Student: The surface this antibody Fv covers is a mostly helical stretch, with an adjoining loop and strand, on an ABM domain-containing protein from Pseudomonadota.

The target is: MAITVILEAKAKPGTGNDFIKTMQAILPDTRSYDGCIEINTYQNQDDADVMVLVGKWESREKYDKYLGWRHERGDLDTLGEALAGEPSIRYFDLTDA

The starting binder is: VH: QVKLQQSGAEFVKAGASVKLSCKTSGYDFTTNLMHWVKQSPGQGLEWIGEIDPEDGKTNYNQKFKGKATLTVDKSSSTAYMHLNSLTSEDSAVYYCTSGYDPDRSWGQGTTVTVSS VL: DIELTQSPLSLPVSLGDQASISCTSSQSYLFKSFGSFLHWYLQKPGQSPKLLIYTTKYRASGVPDRFSGSGSGTDFTLKISRVEAADLGIYFCSQRLFRQFTFGGGTKLEIK

Predicted structure:
């Protein structure tokens, strides 16, 4: 069952555009990963250091496997060094509203 | 099918060196980090270090810096671990492992026995 | 240094018993929102470790549903609902934090 995964992150002060460049570099591999349907990055209009990644995935298990792959490669550690604090990740089902 | 075939048992004297091998097949050798793990008799597992077969970059457990040296040969899809200045504390089974769980594969292990 | 502490070190059981193994990490992941990357392995004599549970809760391919994993933060549990002879051996948890692999000390599941 497809899900929407929403990741919100705040980059270190003044580095929001560098975060976007990093996403440009790594997200092609994300889009090719088994179970990724689509992923888009959004920058907050009131705070350029706040970004939201909105992804659609075939299942939560496939997203968790992808995240484990990023983790083992060290990519999540690198991401953590660029952030001002803990990101949030939330998981949603599509409704008929 | 992914296979990690390790070299045979080693019986060596203290003070010598040994070079263990891990030959891979069934996947693109350069796509995954190769890890080495030590298991002493009756003990748990200790991570020794990792090597990226694409560029040869290594990252070692601090405990094994100076003891272990990891290398790769891309043309033969083979990873190597060199252990120097062997002591009885180096007697163990050594594993290579590659991939990312749940798709990780393990070699069968190589027993190293160090005698005085 | 990151340590994984398993409990108990030895777990004698009768076949058909429920078994529970604990693994405690000395550190949590920097970002708890990413979940935990704690894995469970079974090792039988003369064999390499075999994956049972990955990412705290997912069973590896071919692993029966009597195995389940749970936990968060620093505290993790592997449960076996009905122990069979094929389940005997040494269980290890493992975790990768800050580009280091760490393994628990092992829990020997054995017959009373």
């Amino acid at each position: 069952m497809a899900i929407t995964v929403i990741l919100e992150a705040k980059a270190k002060p003044g580095t929001g555009n560098d975060f976007i460049k990093t996403m440009q570099a790594i997200l092609p591999d994300t889009r090719s990963y088994d179970g990724c349907i689509e992923i888009n990055t959004y920058q907050n209009q009131d705070d350029a250091d706040v970004m939201v990644l909105v992804g659609k995935w075939e299942s939560r298990e496939k997203y968790d496997k992808y995240l484990g792959w990023r983790h083992e490669r060290g990519d999540l550690d690198t991401l953590g060094e660029a952030l001002a604090g803990e990101p949030s990740i939330r998981y949603f089902d599509l409704t008929d509203a | 099918q992914v296979k990690l075939q390790q070299s045979g048992a080693e019986f060596v004297k203290a003070g010598a060196s040994v070079k263990l091998s891990c030959k891979t097949s069934g996947y693109d050798f350069t796509t995954n980090l190769m890890h080495w793990v030590k298991q002493s008799p009756g003990q748990g597992l200790e991570w020794i270090g990792e090597i990226d077969p694409e560029d040869g970059k290594t990252n070692y457990n601090q405990k094994f810096k100076g003891k272990a040296t990891l290398t790769v040969d891309k043309s033969s899809s083979t990873a190597y671990m060199h252990l120097n200045s062997l002591t009885s504390e180096d007697s163990a089974v050594y594993y290579c492992t590659s991939g990312y769980d749940p798709d990780r594969s393990w070699g069968q292990g190589t027993t190293v026995t160090v005698s005085s | 240094d990151i340590e994984l502490t398993q409990s108990p070190l030895s777990l004698p059981v009768s076949l058909g018993d429920q078994a529970s193994i604990s693994c405690t990490s000395s550190q949590s992941y920097l970002f708890k929102s990413f979940g935990s990357f704690l894995h469970w392995y079974l090792q039988k004599p003369g064999q390499s470790p075999k994956l049972l549970i990955y990412t705290t809760k997912y069973r590896a391919s071919g692993v029966p549903d009597r195995f389940s994993g749970s936990g968060s933060g620093t505290d993790f549990t592997l449960k076996i609902s009905r122990v069979e002879a094929a389940d005997l051996g040494i269980y290890f948890c493992s975790q990768r934090l800050f580009r280091q692999f760490t393994f628990g000390g092992g829990t020997k599941l054995e017959i009373k």

Tutor: Every structure and binding outcome here is a computer prediction, not a measurement. Binder residues carry HC or LC for heavy or light chain, numbered sequentially along each; unprefixed residues are the target's. The template is the best design so far.

Student: HC Y100 rests against W69, and LC R99 hydrogen-bonds to the R73 backbone. With HC Y100E and LC R99Y, how would the binder fare?

Tutor: Likely on par with the template, which stays. The glutamate lies against K65, G68 and W69, while the tyrosine reaches G74, D77 and T78. The new contacts may merely replace the old.

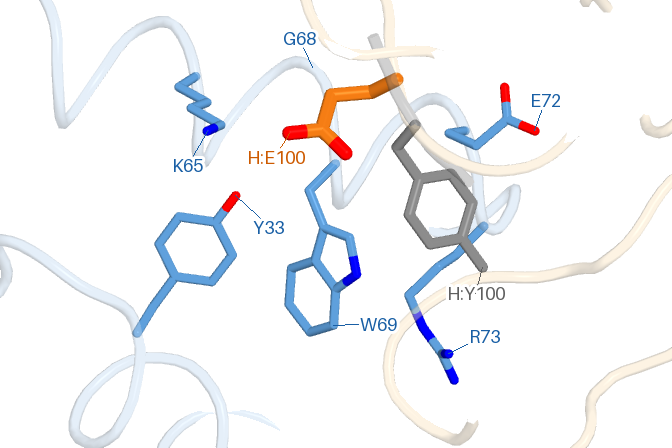
HC Y100E near K65, G68 and W69, with the old side chain gray, the new orange and target residues blue. Each close-up shows one of several predicted models, with close polar atoms joined by dashes; only those that persist from model to model count as bonds in the text.

Student: HC Y100 touches W69, HC P102 touches K65, and LC F31 covers G80, L83 and G85 through P87. Briefly: HC Y100N, HC P102A, LC F31A and binding?

Tutor: No predicted effect. Both HC positions keep their partners, while LC A31 loses the loop. Added contacts elsewhere, with G68 and H71, may compensate.

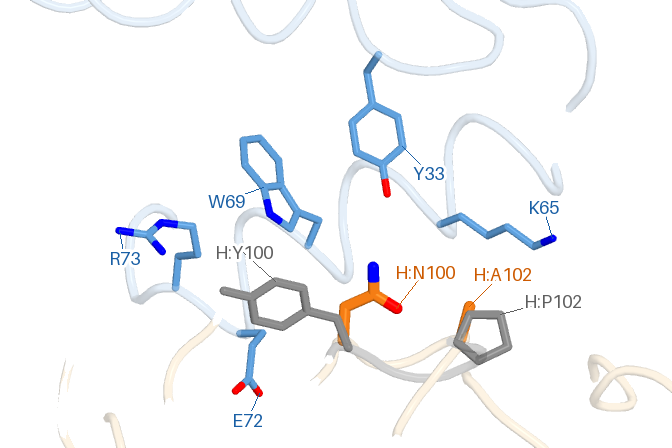
HC Y100N and HC P102A near K65 and W69.

Student: LC F31 covers that loop, and LC F34 meets L76, P87 and I89. Do LC F31M and LC F34Y compromise binding?

Tutor: No, predicted binding is intact, though no better. Methionine retains G80, E86 and P87, and tyrosine keeps the old ring's partners, so both plausibly preserve the nonpolar packing.

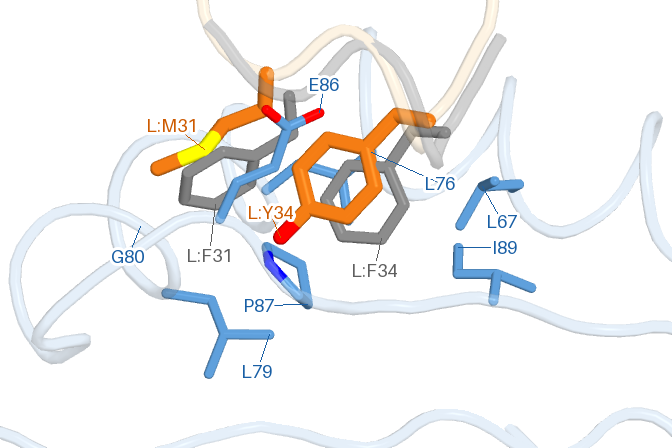
LC F31M and LC F34Y near L76, P87 and I89.

Student: LC S33 hydrogen-bonds to E86 and P87, while HC Y100 and HC P102 touch W69 and K65. Is a design with HC Y100E, HC P102E and LC S33A predicted to bind more strongly?

Tutor: No, it appears comparable. HC E100 hydrogen-bonds to target Y33, HC E102 forms a salt bridge with K65, and alanine sits against P87 through I89. Losing the serine's side-chain bonds may offset these gains.

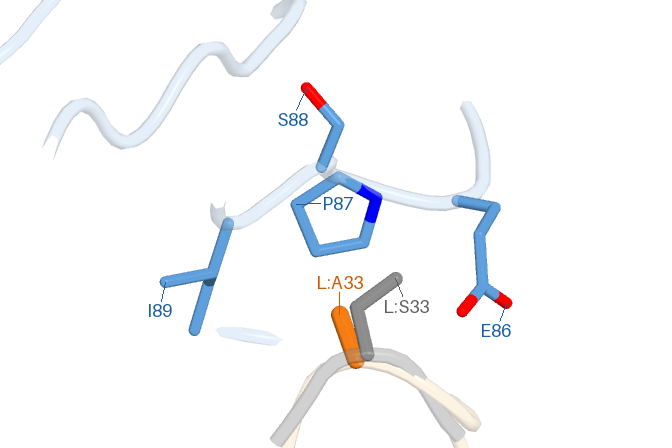
LC S33A beside E86, P87, S88 and I89.

Student: HC R104 pairs with E72, LC F31 covers the loop, and LC Y58 touches E61 and hydrogen-bonds to D64. Would HC R104S, LC F31L and LC Y58G make a stronger or weaker candidate?

Tutor: Neither; it seems equivalent in the prediction. Serine and glycine lose contact, and leucine only grazes the loop. HC N32 gains a hydrogen bond to W69, but the contacts hardly explain such tolerance.

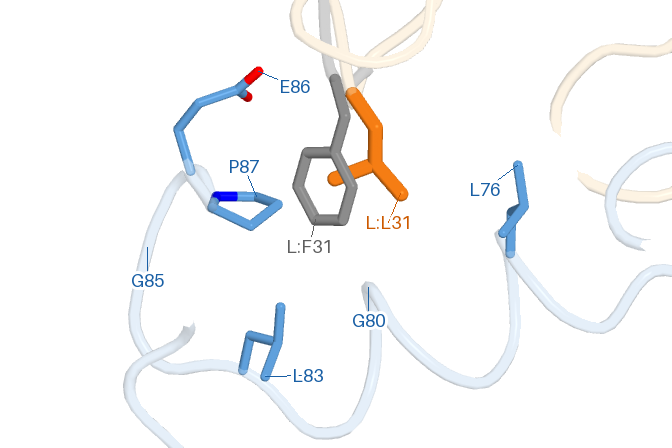
LC F31L near G80, E86 and P87.

Student: HC L33 brushes E72, LC F98 brushes D77, and LC F31 still covers the loop. What would you expect from HC L33V, LC F31G and LC F98W?

Tutor: Expect roughly unchanged binding. Valine and glycine contribute little contact, and hydrogen bonds to E86 disappear. The tryptophan and LC Y29 engage D77, perhaps balancing that.

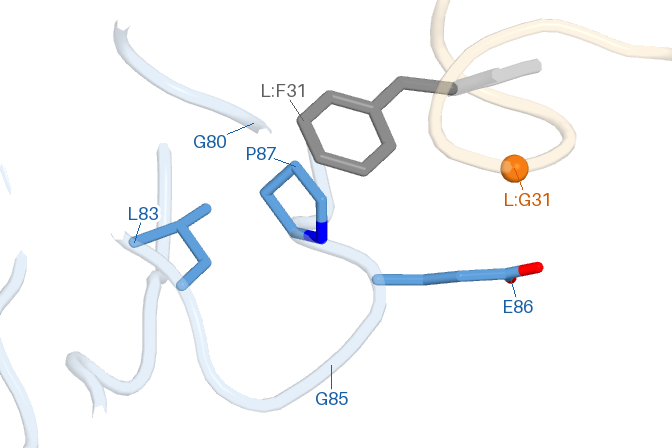
LC F31G near G80, L83 and E86.

Student: LC F37 meets L67, G68, H71 and L76; LC Y58 meets E61 and D64; LC F98 skims D77. How would LC F37Y, LC Y58R and LC F98H fare?

Tutor: Likely level with the template, still the starting binder. Tyrosine keeps H71 and L76, and the histidine's backbone bonds to D77. Arginine pairs with D64 but approaches R60, so attraction and repulsion may cancel.

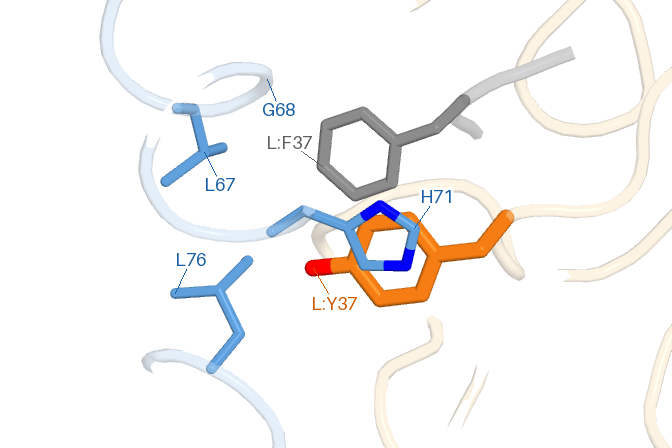
LC F37Y near L67, G68, H71 and L76.

Student: HC T31 has no stable contact, LC S33 bonds to E86 and P87, and LC R99 to R73. What do HC T31G, LC S33A and LC R99Y do to binding?

Tutor: They are predicted to improve it, and all enter the template. The glycine backbone hydrogen-bonds to W69 and R73, alanine keeps the backbone bond to E86 and touches P87, and tyrosine leans on D77. Glycine may allow a closer approach, but no design isolates it.

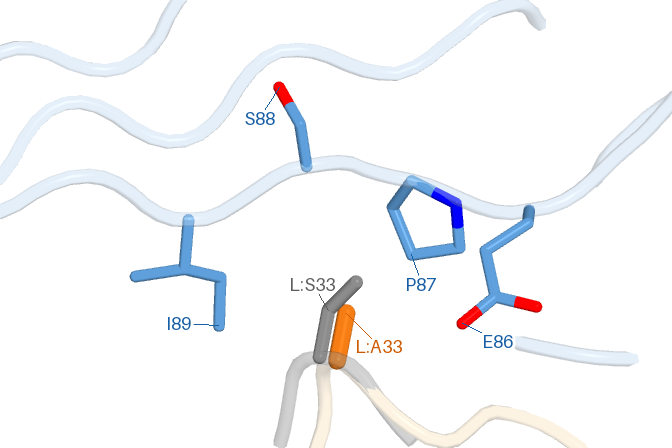
LC S33A beside E86 and P87.

Student: LC F98 only skims D77. Tell me if LC F98N compromises binding.

Tutor: It doesn't; predicted binding strengthens, and the substitution is kept. Asparagine also just skims D77, so contacts don't explain the gain. A small polar group may suit this acidic neighborhood better.

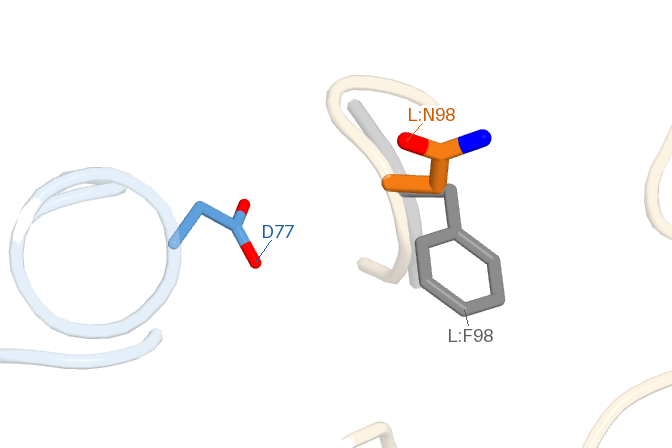
LC F98N beside D77.

Student: HC L33 now lies against R73, the LC K32 backbone bonds to E86, and LC Y58 holds E61 and D64. Are HC L33W, LC K32R and LC Y58Q predicted to strengthen binding?

Tutor: No, it appears far weaker. Tryptophan and arginine keep those contacts, but glutamine scarcely reaches D64. LC Y54 also loses its bond to E61, and HC D101 its salt bridge with K65. Lost packing or tryptophan's bulk could be responsible.

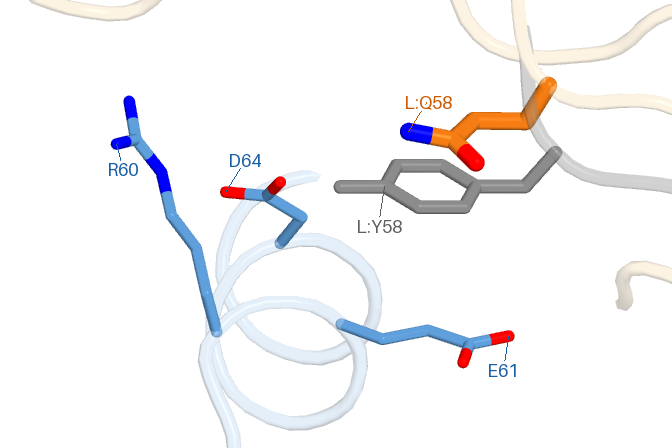
LC Y58Q near R60, E61 and D64.

Student: HC G99 has no lasting contact, HC D101 pairs with K65 but sits near acidic D34, and LC Y58 bonds to D64. Would HC G99F, HC D101G and LC Y58F make a stronger or weaker candidate?

Tutor: Stronger, the prediction suggests, and this becomes the template. HC F99 presses against E72, HC G101 grazes target Y33 and W69, and LC F58 spans E61, D64 and K65. LC K57 gains a salt bridge with D64, although HC Y100 loses its packing. New ring contacts and less repulsion from D34 may both help.

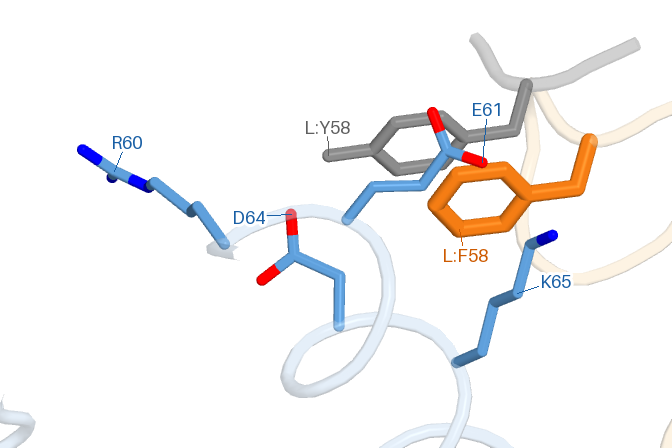
LC Y58F near E61, D64 and K65.

Student: HC P102 now lacks a steady partner, and LC F37 meets L67, G68, H71 and L76. What would you expect from HC P102E and LC F37I?

Tutor: Expect stronger binding, probably; both carry forward. Glutamate forms a salt bridge with K65 despite nearby D34, and isoleucine keeps G68 and H71. HC P102E appeared earlier in a neutral design; it may matter more with HC D101 gone, or isoleucine may fit better.

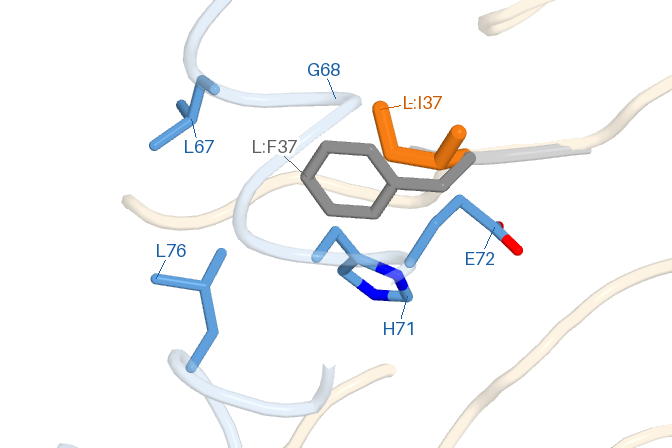
LC F37I near G68, H71 and L76.

Student: HC L33 rests on R73. Were the binder to carry HC L33F, how would it fare?

Tutor: Likely worse than the template. Phenylalanine also rests on R73, so the contacts give no clear reason. A rigid ring may fit less well, consistent with the earlier tryptophan design.

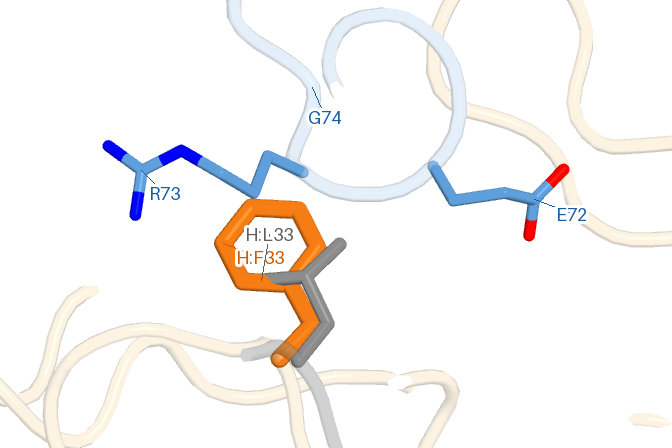
HC L33F near E72, R73 and G74.

Student: LC F31 covers the loop, LC A33 meets E86, P87 and I89, and LC F58 spans E61, D64 and K65. Briefly: LC F31K, LC A33W, LC F58E and binding?

Tutor: They greatly impair predicted binding. Lysine and glutamate make only glancing contact, while tryptophan reaches L76 and L79 but loses the backbone bond to E86. Removing both rings was tolerated earlier, so I suspect the added bulk or charges, including glutamate beside acidic E61.

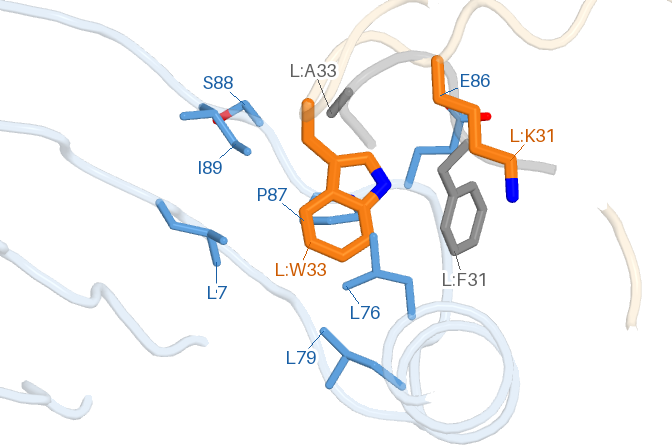
LC A33W and LC F31K near L76, L79, E86 and P87.

Student: HC N32 hydrogen-bonds to W69, and LC F58 lies across E61, D64 and K65. Do HC N32M and LC F58W compromise binding?

Tutor: Yes, predicted binding is severely compromised. Methionine trades that bond for packing against W69, E72 and R73. Tryptophan bonds to D64, but LC K57 loses its salt bridge there, and LC H39 and LC R96 stop packing against E72. The larger side chains may displace their neighbors.

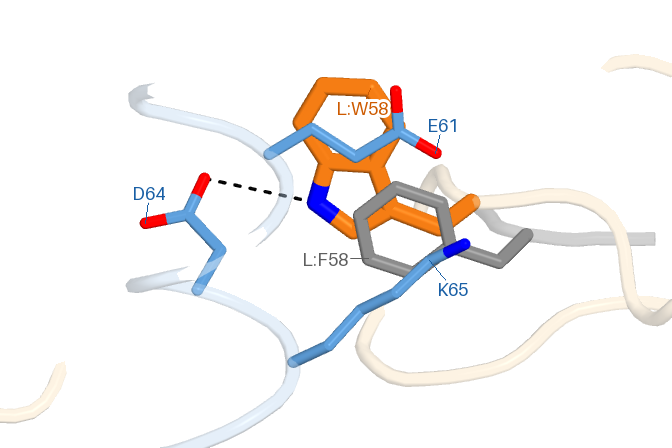
LC F58W near E61, D64 and K65.

Student: Which design comes out best overall?

Tutor: The one with T31G, G99F, D101G and P102E in HC, and S33A, F37I, Y58F, F98N and R99Y in LC. It is predicted to bind far better than the start, with a confidently modelled interface.

Its sequence is: VH: QVKLQQSGAEFVKAGASVKLSCKTSGYDFTGNLMHWVKQSPGQGLEWIGEIDPEDGKTNYNQKFKGKATLTVDKSSSTAYMHLNSLTSEDSAVYYCTSFYGEDRSWGQGTTVTVSS VL: DIELTQSPLSLPVSLGDQASISCTSSQSYLFKAFGSILHWYLQKPGQSPKLLIYTTKFRASGVPDRFSGSGSGTDFTLKISRVEAADLGIYFCSQRLNYQFTFGGGTKLEIK

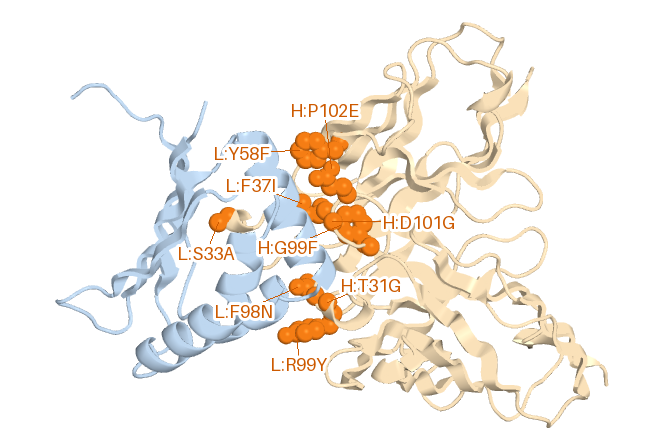
The final complex, with the target pale blue, the binder pale orange and substituted side chains as orange spheres.

Student: What does this target want from a binder?

Tutor: The predictions favor complementary charges along the helical surface: HC E102 at K65, HC R104 at E72, LC K57 at D64 and LC R96 at D77. Around them sits nonpolar packing, with HC F99 on E72, LC I37 on G68 and H71, and LC F58 across E61, D64 and K65.

They also favor small residues where the backbone hydrogen-bonds, HC G31 at R73 and LC A33 at E86, and polar ones at HC N32 by W69 and LC N98 by D77, next to aromatic LC Y99. LC F31 and LC F34 cover the patch around P87, though the former tolerates several replacements.

They disfavor aromatics at HC 33. More tentatively, since these substitutions came in groups, avoid extra bulk at HC 32 and LC 33, lysine at LC 31, and glutamine, glutamate or tryptophan at LC 58.